# Fitting a minibinder to MjaVIP

How can a small protein cover greasy side chains while accommodating the charges beside them? That is the problem posed by a helical surface of MjaVIP, a putative type II restriction enzyme from Methanocaldococcus jannaschii.

Target sequence: MLHFGGFIMEINHISKILEKEREEYIRNKVEEYLKQGFSKDDAVNKANQSWRTYIGHRIQDVIYNLLKKFLKDSGLKVTTDKALNNRNLPEELDKVKRLIAINYGEYLFLPDADVIVYKVENNDIKIIAIISVKNSFRERRFETTYWKLKLKESPVTSHIKVFLATPDKDNEISYKCPNGKPKKMRIILEYELDGIYFLKEDFEETEKAKHFGKIVEDIIEISKKL

Starting binder, 83 residues: SDLEKRAEMLIEFAEYLIRLAEELLEEGRPKFAIEWLKMAVKFLQLALELARKNNLDELAERIEKLIERAKELIERAEKIKES

Structure prediction before any mutation:
């Protein structure tokens, strides 16, 4: 059992760490864009976009490395959609890519998954889960649910668990509405996905909505059933 | 043993965090680096607790050296932050 109280508490603080540098990063980027000739309003907008891109990549990288290191002793392997898009794939990753591809007639697309967990048994590859990482839900808020629905349509991919990992920076799905009802986006995401894992301490917990530190144990348990 | 494997997982993730912090220091971001180093130290302290409770003395010594290194990096990062 990999469940540690201290382990879970530290992992839940990742989002707090990521936010501590935001003010300085944005201030420096605003100055940089102003020197390039952009208006103040345009410089602020560009600086915020730059921060969102930077922090999104950082969250994905941390999650990838965490899962890779904590799942390996359980016989589970971890890759990324970025790695699967390389031209010269090792045979193993080429098989992973084929096993998650979605057929649109003449075209094959990969789900927009940031991190993929799989195992190899008897020379066969079994995809266990994909994890989508969202810092906020301002655009493409239902992308993860769309990919879950598409994966469910094929007997080859229907077993794949689809998880959302998020700090939910703007509290778009963390809390109920003032009238006590869950927010519509939270209802839909929680219903359609196999789990939502929060990179923060304070949110409405449910059977499917958990602290991110629980994801390692959950993935290992799922893999034992396959 | 399973306990040694658990400690090693914590150590490996902490080593990743230390490398992340070193990259951030090279990018001129000591405040950000310090926070990742503090997290690395906490994971190493968890690993040290496991090693000591299970009488894994060589592993405990290795972990203590890593904690010392991470704390030295924090001190270096604090000086860069203040300059």
């Amino acid at each position: 059992m990999l469940h540690f109280g201290g382990f879970i508490m530290e992992i839940n603080h990742i989002s707090k760490i990521l936010e501590k540098e935001r003010e300085e990063y944005i201030r420096n980027k605003v100055e940089e864009y102003l020197k390039q000739g952009f208006s103040k309003d345009d410089a602020v907008n560009k600086a915020n976009q730059s921060w969102r891109t930077y922090i999104g990549h950082r969250i994905q990288d941390v999650i990838y490395n965490l899962l890779k290191k904590f799942l390996k002793d359980s016989g589970l392997k971890v890759t990324t959609d970025k790695a699967l898009n390389n031209r010269n794939l090792p045979e193993e990753l080429d098989k992973v890519k084929r096993l998650i591809a979605i057929n649109y007639g003449e075209y094959l697309f990969l789900p927009d998954a940031d991190v993929i967990v799989y195992k190899v048994e008897n020379n066969d590859i079994k995809i266990i889960a994909i994890i989508s990482v969202k810092n906020s839900f301002r655009e493409r808020r239902f992308e993860t649910t769309y990919w879950k629905l598409k994966l469910k349509e094929s007997p080859v991919t229907s077993h794949i668990k689809v998880f959302l990992a998020t700090p939910d920076k703007d509290n778009e799905i963390s809390y109920k509405c003032p009238n006590g009802k869950p927010k519509k986006m939270r209802i839909i995401l929680e219903y359609e996905l196999d789990g939502i894992y929060f990179l923060k301490e304070d949110f409405e917990e449910t059977e499917k909505a958990k602290h991110f530190g629980k994801i390692v144990e959950d993935i290992i348990e799922i893999s034992k059933k396959l | 043993s399973d306990l040694e494997k658990r400690a090693e997982m914590l150590i490996e993730f902490a080593e990743y965090l230390i490398r992340l912090a070193e990259e951030l220091l090279e990018e001129g971001r000591p405040k950000f680096a310090i926070e990742w180093l503090k997290m690395a130290v906490k994971f190493l302290q968890l690993a040290l607790e496991l090693a000591r409770k299970n009488n894994l003395d060589e592993l405990a010594e290795r972990i203590e050296k890593l904690i010392e290194r991470a704390k030295e990096l924090i001190e270096r990062a604090e000086k860069i932050k203040e300059s």

Every structure and outcome described here is computed rather than measured. Residues belong to the binder unless identified as the target's.

## 1. Positions 42, 46 and 50

In helix 2, Lys42 pairs with target Glu10, Leu46 touches target Phe7, and Leu50 has no steady partner. How does arginine in place of Lys42, with glutamate in place of both leucines, affect the bound state?

It is predicted to be destabilised, so the starting design stays. Arg42 keeps the salt bridge, while Glu46 puts a charge against target Phe7, a plausible but unisolated cause.

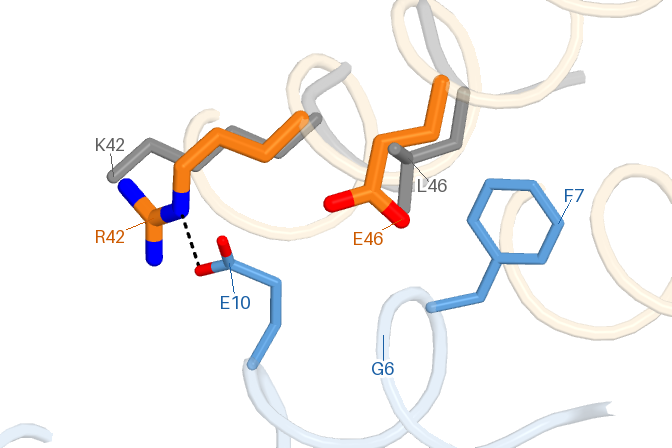
Glu46 and Arg42 (orange) replace the old side chains (gray) near target Gly6, Phe7 and Glu10 (blue). Only one of the repeated predictions is pictured each time, with dashes for its possible hydrogen bonds; the text counts only contacts that most of the models share.

## 2. Positions 16 and 42

Tyr16, in helix 1, hydrogen-bonds to target Asp61. Does phenylalanine in place of Tyr16, with arginine in place of Lys42, hurt binding?

No, predicted binding is essentially unchanged, and neither is kept. The ring still meets target Asp61, Val62 and Asn65, suggesting that the hydroxyl adds little.

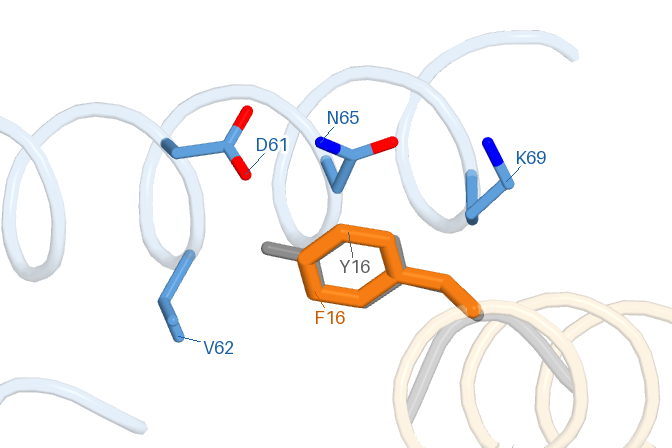
Phenylalanine in place of Tyr16, with target Asp61, Val62 and Asn65.

## 3. Positions 39 and 42

Met39, in helix 2, rests on target Ile17. Is a variant with phenylalanine in place of Met39 and arginine in place of Lys42 worth synthesizing for tighter binding?

Probably not; modelled binding looks unchanged, so the starting design stays. Phe39 also reaches target Glu10, His13 and Ile14, and Arg42 hydrogen-bonds to that histidine, without evident benefit.

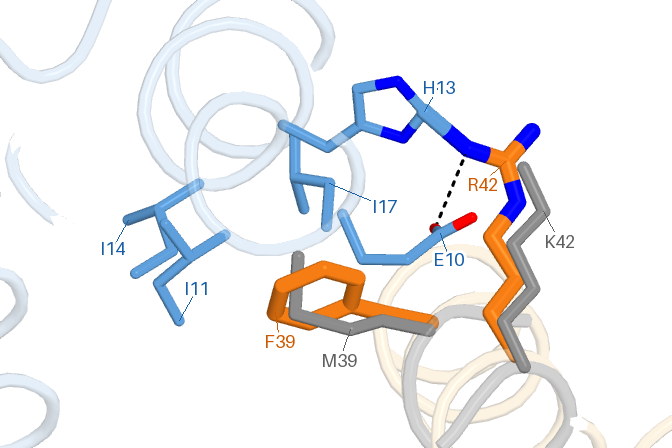
Replacements Phe39 and Arg42, with target Glu10, His13, Ile14 and Ile17.

## 4. Position 36

Trp36, in helix 2, covers target Ile14, Ile17, Leu18 and Val62. Should leucine in place of Trp36 go into affinity maturation?

No; it is predicted to undermine binding. Leu36 only grazes target Ile14 and is probably too small for this hydrophobic patch.

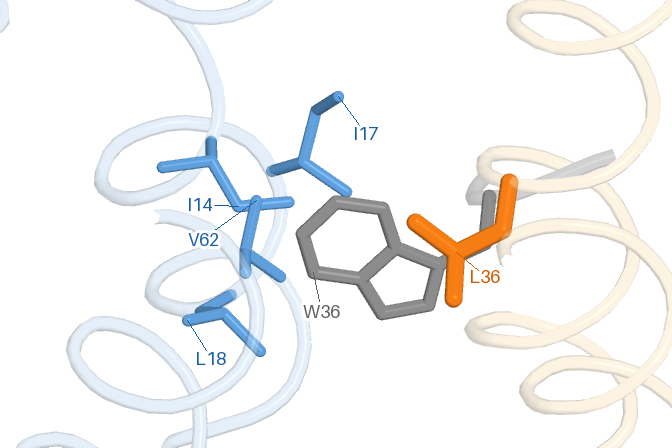
Leucine in place of Trp36, with target Ile14, Ile17, Leu18 and Val62.

## 5. Positions 9 and 42

Met9, in helix 1, touches target Leu2, Phe70 and Asp73. What does glutamine in place of Met9, with arginine in place of Lys42, do to the bound state?

Its computed stability is about the same, and neither is kept. Gln9 hydrogen-bonds to target Asp73 and the backbone of target Phe70, perhaps just offsetting lost nonpolar contact.

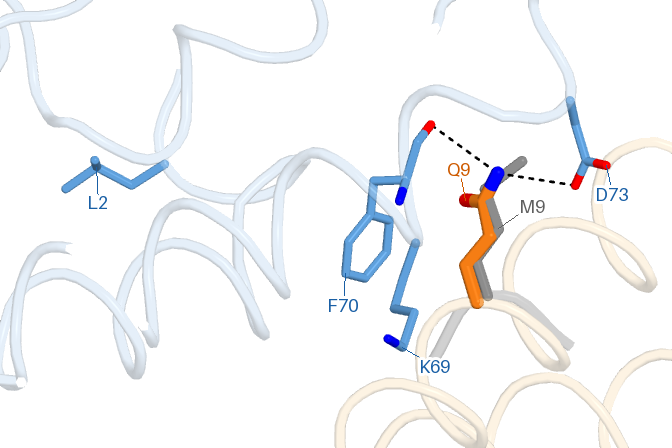
Glutamine in place of Met9, with target Leu2, Phe70 and Asp73.

## 6. Position 39

Does leucine in place of Met39, which lies against target Ile17, hurt binding?

No, it is predicted to help, and this becomes the best design so far. Leu39 touches target Glu10 and Ile17, while Arg29 in the binder's loop gains a salt bridge to target Glu21. Since phenylalanine reached further without benefit, shape may matter more than bulk.

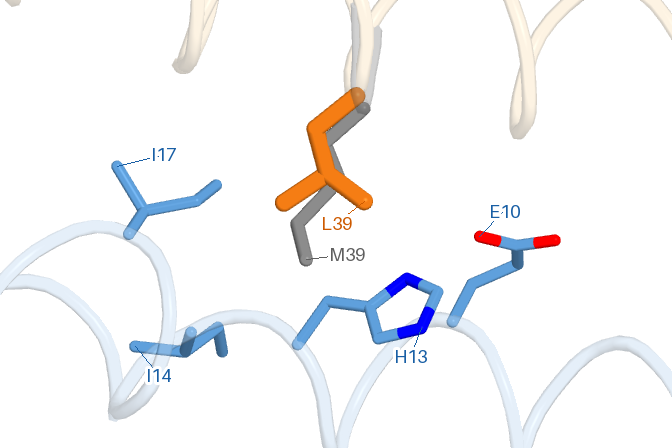
Leucine in place of Met39, with target Glu10 and Ile17.

## 7. Positions 9, 16, 24 and 46

Met9 touches target Phe70, Tyr16 bonds to target Asp61, Leu24 in helix 1 brushes target Tyr54 and Arg58, and Leu46 now meets target Gly6. Is it worth synthesizing a variant with serine in place of Met9, leucine in place of Tyr16, tryptophan in place of Leu24 and asparagine in place of Leu46?

No, it is predicted to bind far worse. No reliable bound arrangement emerges, so contacts cannot assign blame.

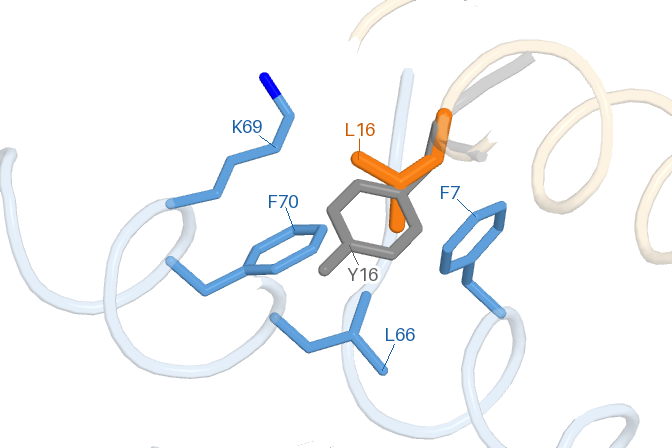
Leucine in place of Tyr16, with the old binder overlaid on the new pose and target Phe7, Leu66, Lys69 and Phe70.

## 8. Positions 10, 39 and 42

Leu10, in helix 1, touches target Phe70; Leu39 and Lys42 share target Glu10. Should phenylalanine in place of Leu10, methionine in place of Leu39 and arginine in place of Lys42 go forward?

No; together they weaken predicted binding. Phe10 adds target Phe7, but Met39 trades target Glu10 for Ile14, and Arg29 loses its salt bridge. Giving up Leu39 could explain the decline.

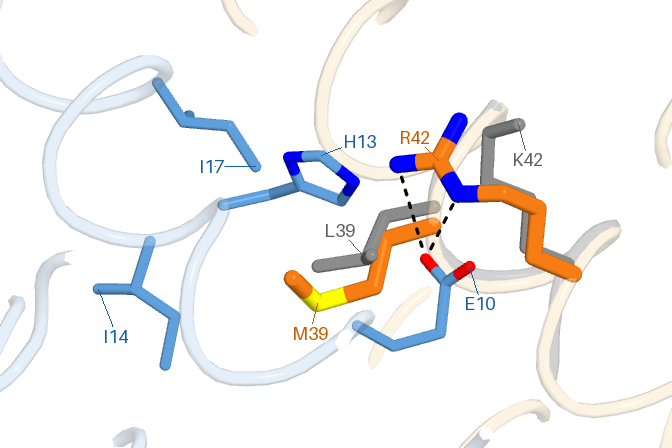
Replacements Met39 and Arg42, with target Glu10, Ile14 and Ile17.

## 9. Positions 6, 39 and 42

Arg6, in helix 1, contacts target Met1. How does the bound state respond to leucine in place of Arg6, methionine in place of Leu39 and arginine in place of Lys42?

The modelled complex is probably destabilised, and the variant is dropped. Leu6 scarcely reaches target Phe70. Met39 meets target Ile11, Ile14 and Ile17, yet may again fit less well than leucine.

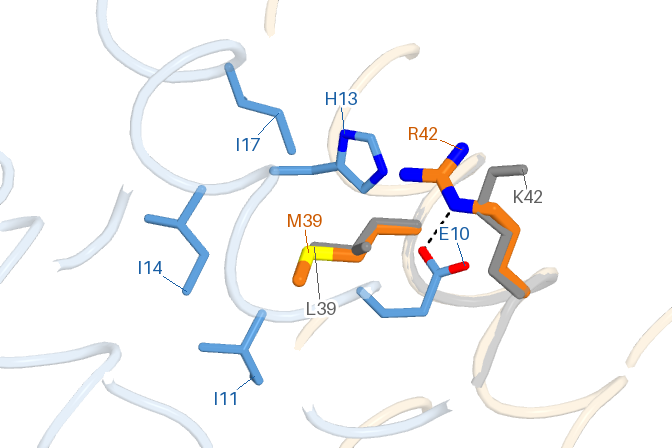
Replacements Met39 and Arg42, with target Glu10, Ile11, Ile14 and Ile17.

## 10. Positions 9, 39 and 42

Met9 lies against target Phe70 and Asp73. Does binding suffer with isoleucine in place of Met9, methionine in place of Leu39 and arginine in place of Lys42?

Yes, predicted binding weakens, so none is kept. Ile9 retains only target Phe70, and Arg29 again loses its salt bridge. Removing Leu39 remains a shared suspect.

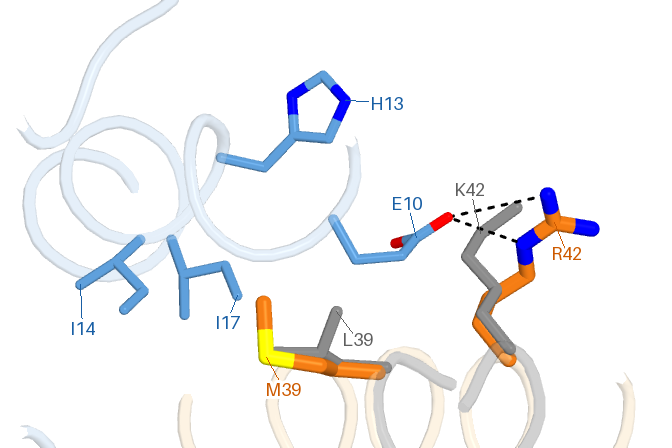
Replacements Met39 and Arg42, with target Glu10, His13, Ile14 and Ile17.

## 11. Positions 9, 17, 42 and 46

Met9, Lys42 and Leu46 touch target Phe70, Glu10 and Gly6 respectively; Leu17, in helix 1, has no steady partner. Is a variant worth making with glutamine in place of Met9, valine in place of Leu17, arginine in place of Lys42 and methionine in place of Leu46?

Likely yes: predicted binding improves slightly, and all four carry forward. Gln9 makes its earlier hydrogen bonds, Arg42 forms a salt bridge with target Glu10, and Met46 meets target Phe7. Sulfur suits aromatic rings, but no replacement can be credited alone.

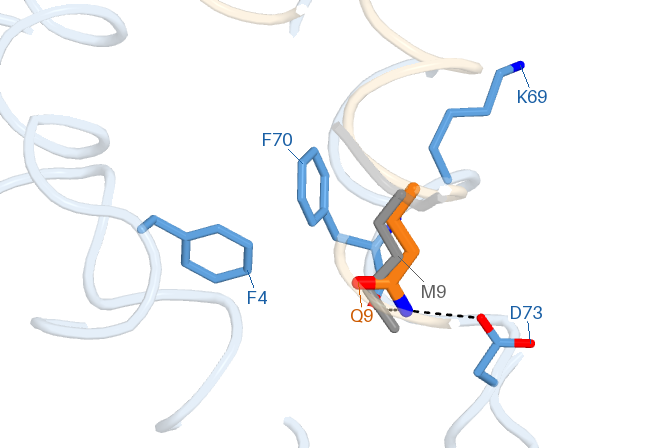
Glutamine in place of Met9, with target Lys69, Phe70 and Asp73.

## 12. Positions 17, 24, 32, 38 and 53

Leu24 skims target Tyr54 and Arg58, and Phe32 in helix 2 touches target Glu21. Val17 lacks steady target contacts, as do Lys38 and Lys53 in helix 2. Should maturation include leucine in place of Val17, tyrosine in place of Leu24, isoleucine in place of Phe32 and glutamate in place of both lysines?

Yes; the set boosts predicted binding and becomes the best design so far. Tyr24 hydrogen-bonds to target Glu21, Tyr54 and Arg58, Ile32 meets target Lys20 and Glu21, and Glu53 grazes target His3. Tyrosine's polar network is an attractive explanation, though never tested separately.

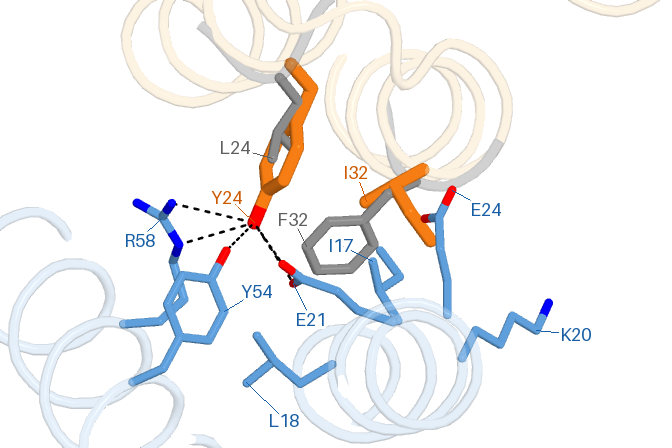
Replacements Ile32 and Tyr24, with target Lys20, Glu21, Tyr54 and Arg58.

## 13. Position 43

Phe43, in helix 2, sits against target Phe7, Glu10 and Ile11. How does lysine in place of Phe43 affect the bound state?

It is predicted to be greatly destabilised, so Phe43 stays. The binder can no longer be placed reliably, probably because a charge replaces a ring on largely nonpolar surface.

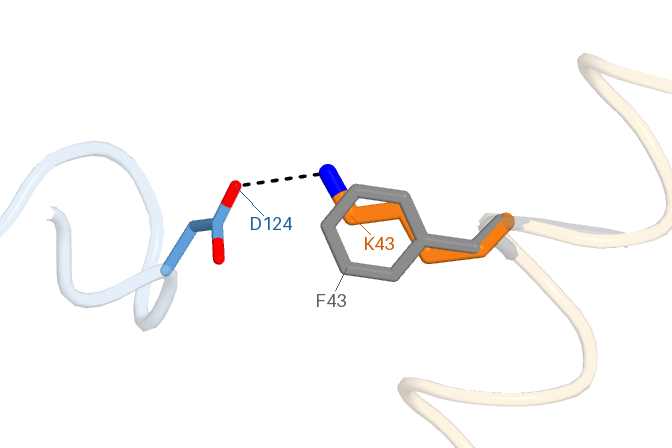
Lysine in place of Phe43, with the old binder overlaid on the new pose and target Asp124.

## 14. Positions 6, 29 and 53

Arg6 now lacks a steady partner, Arg29 pairs with target Glu21, and Glu53 brushes target His3. Does phenylalanine in place of Arg6, with lysine in place of both Arg29 and Glu53, hurt binding?

No, computed binding is essentially unchanged, and none is kept. Phe6 reaches target Met1, Phe7 and Phe70, and Lys53 meets target Leu2, but Lys29 loses the salt bridge. Gains and losses may cancel.

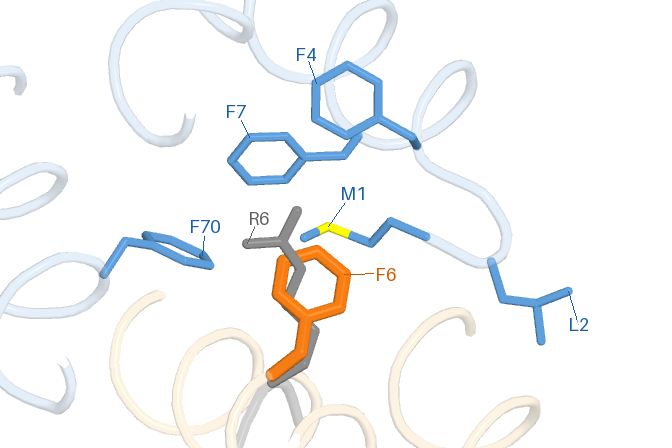
Phenylalanine in place of Arg6, with target Met1, Phe7 and Phe70.

## 15. Positions 49 and 53

In helix 2, Glu49 has no steady target contact and Glu53 hardly any. Is glutamine in place of both worth synthesizing?

Probably not; predicted binding looks unchanged, so both glutamates stay. Gln53 still only grazes target His3, and both positions seem peripheral.

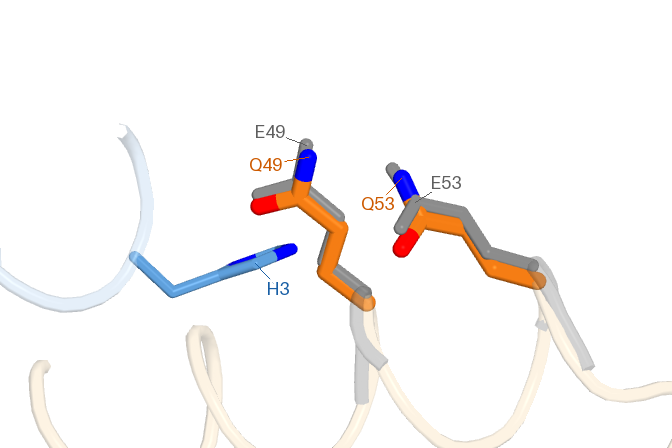
Glutamine in place of Glu49 and Glu53, with target His3.

## What this target wants

Variant 12 is the best overall, with far better predicted binding than the start. It carries Gln9, Tyr24, Ile32, Glu38, Leu39, Arg42, Met46 and Glu53.

Final sequence: SDLEKRAEQLIEFAEYLIRLAEEYLEEGRPKIAIEWLELAVRFLQMALELARENNLDELAERIEKLIERAKELIERAEKIKES

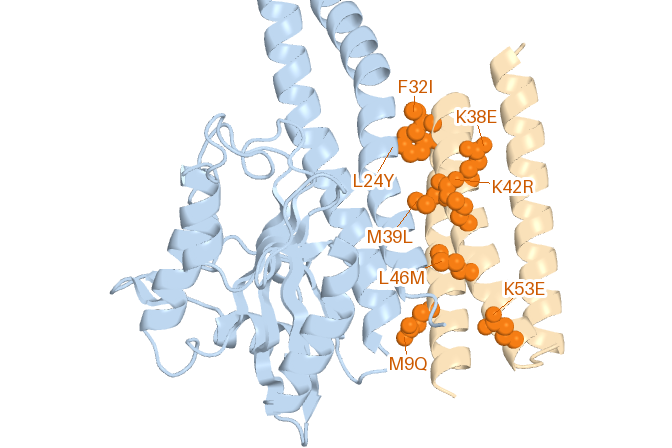
The final complex, with the target pale blue, the binder pale orange and side chains that differ from the start as orange spheres.

The predictions favor a hydrophobic face on helix 2: large aromatics at 36 and 43 over the target's nonpolar patch, and leucine at 39 beside target Ile17. Single replacements support these choices. On helix 1, Leu10 and Phe13 cover target Phe70, and either tyrosine or phenylalanine serves at 16.

Around this core they favor polar partners, on evidence from combined replacements: Tyr24 and Arg29 at target Glu21 and, more tentatively, Gln9 at target Asp73 and Arg42 at target Glu10. They disfavor shrinking Trp36, restoring methionine at 39, and placing charge at 43 or, less certainly, at 46 and 50.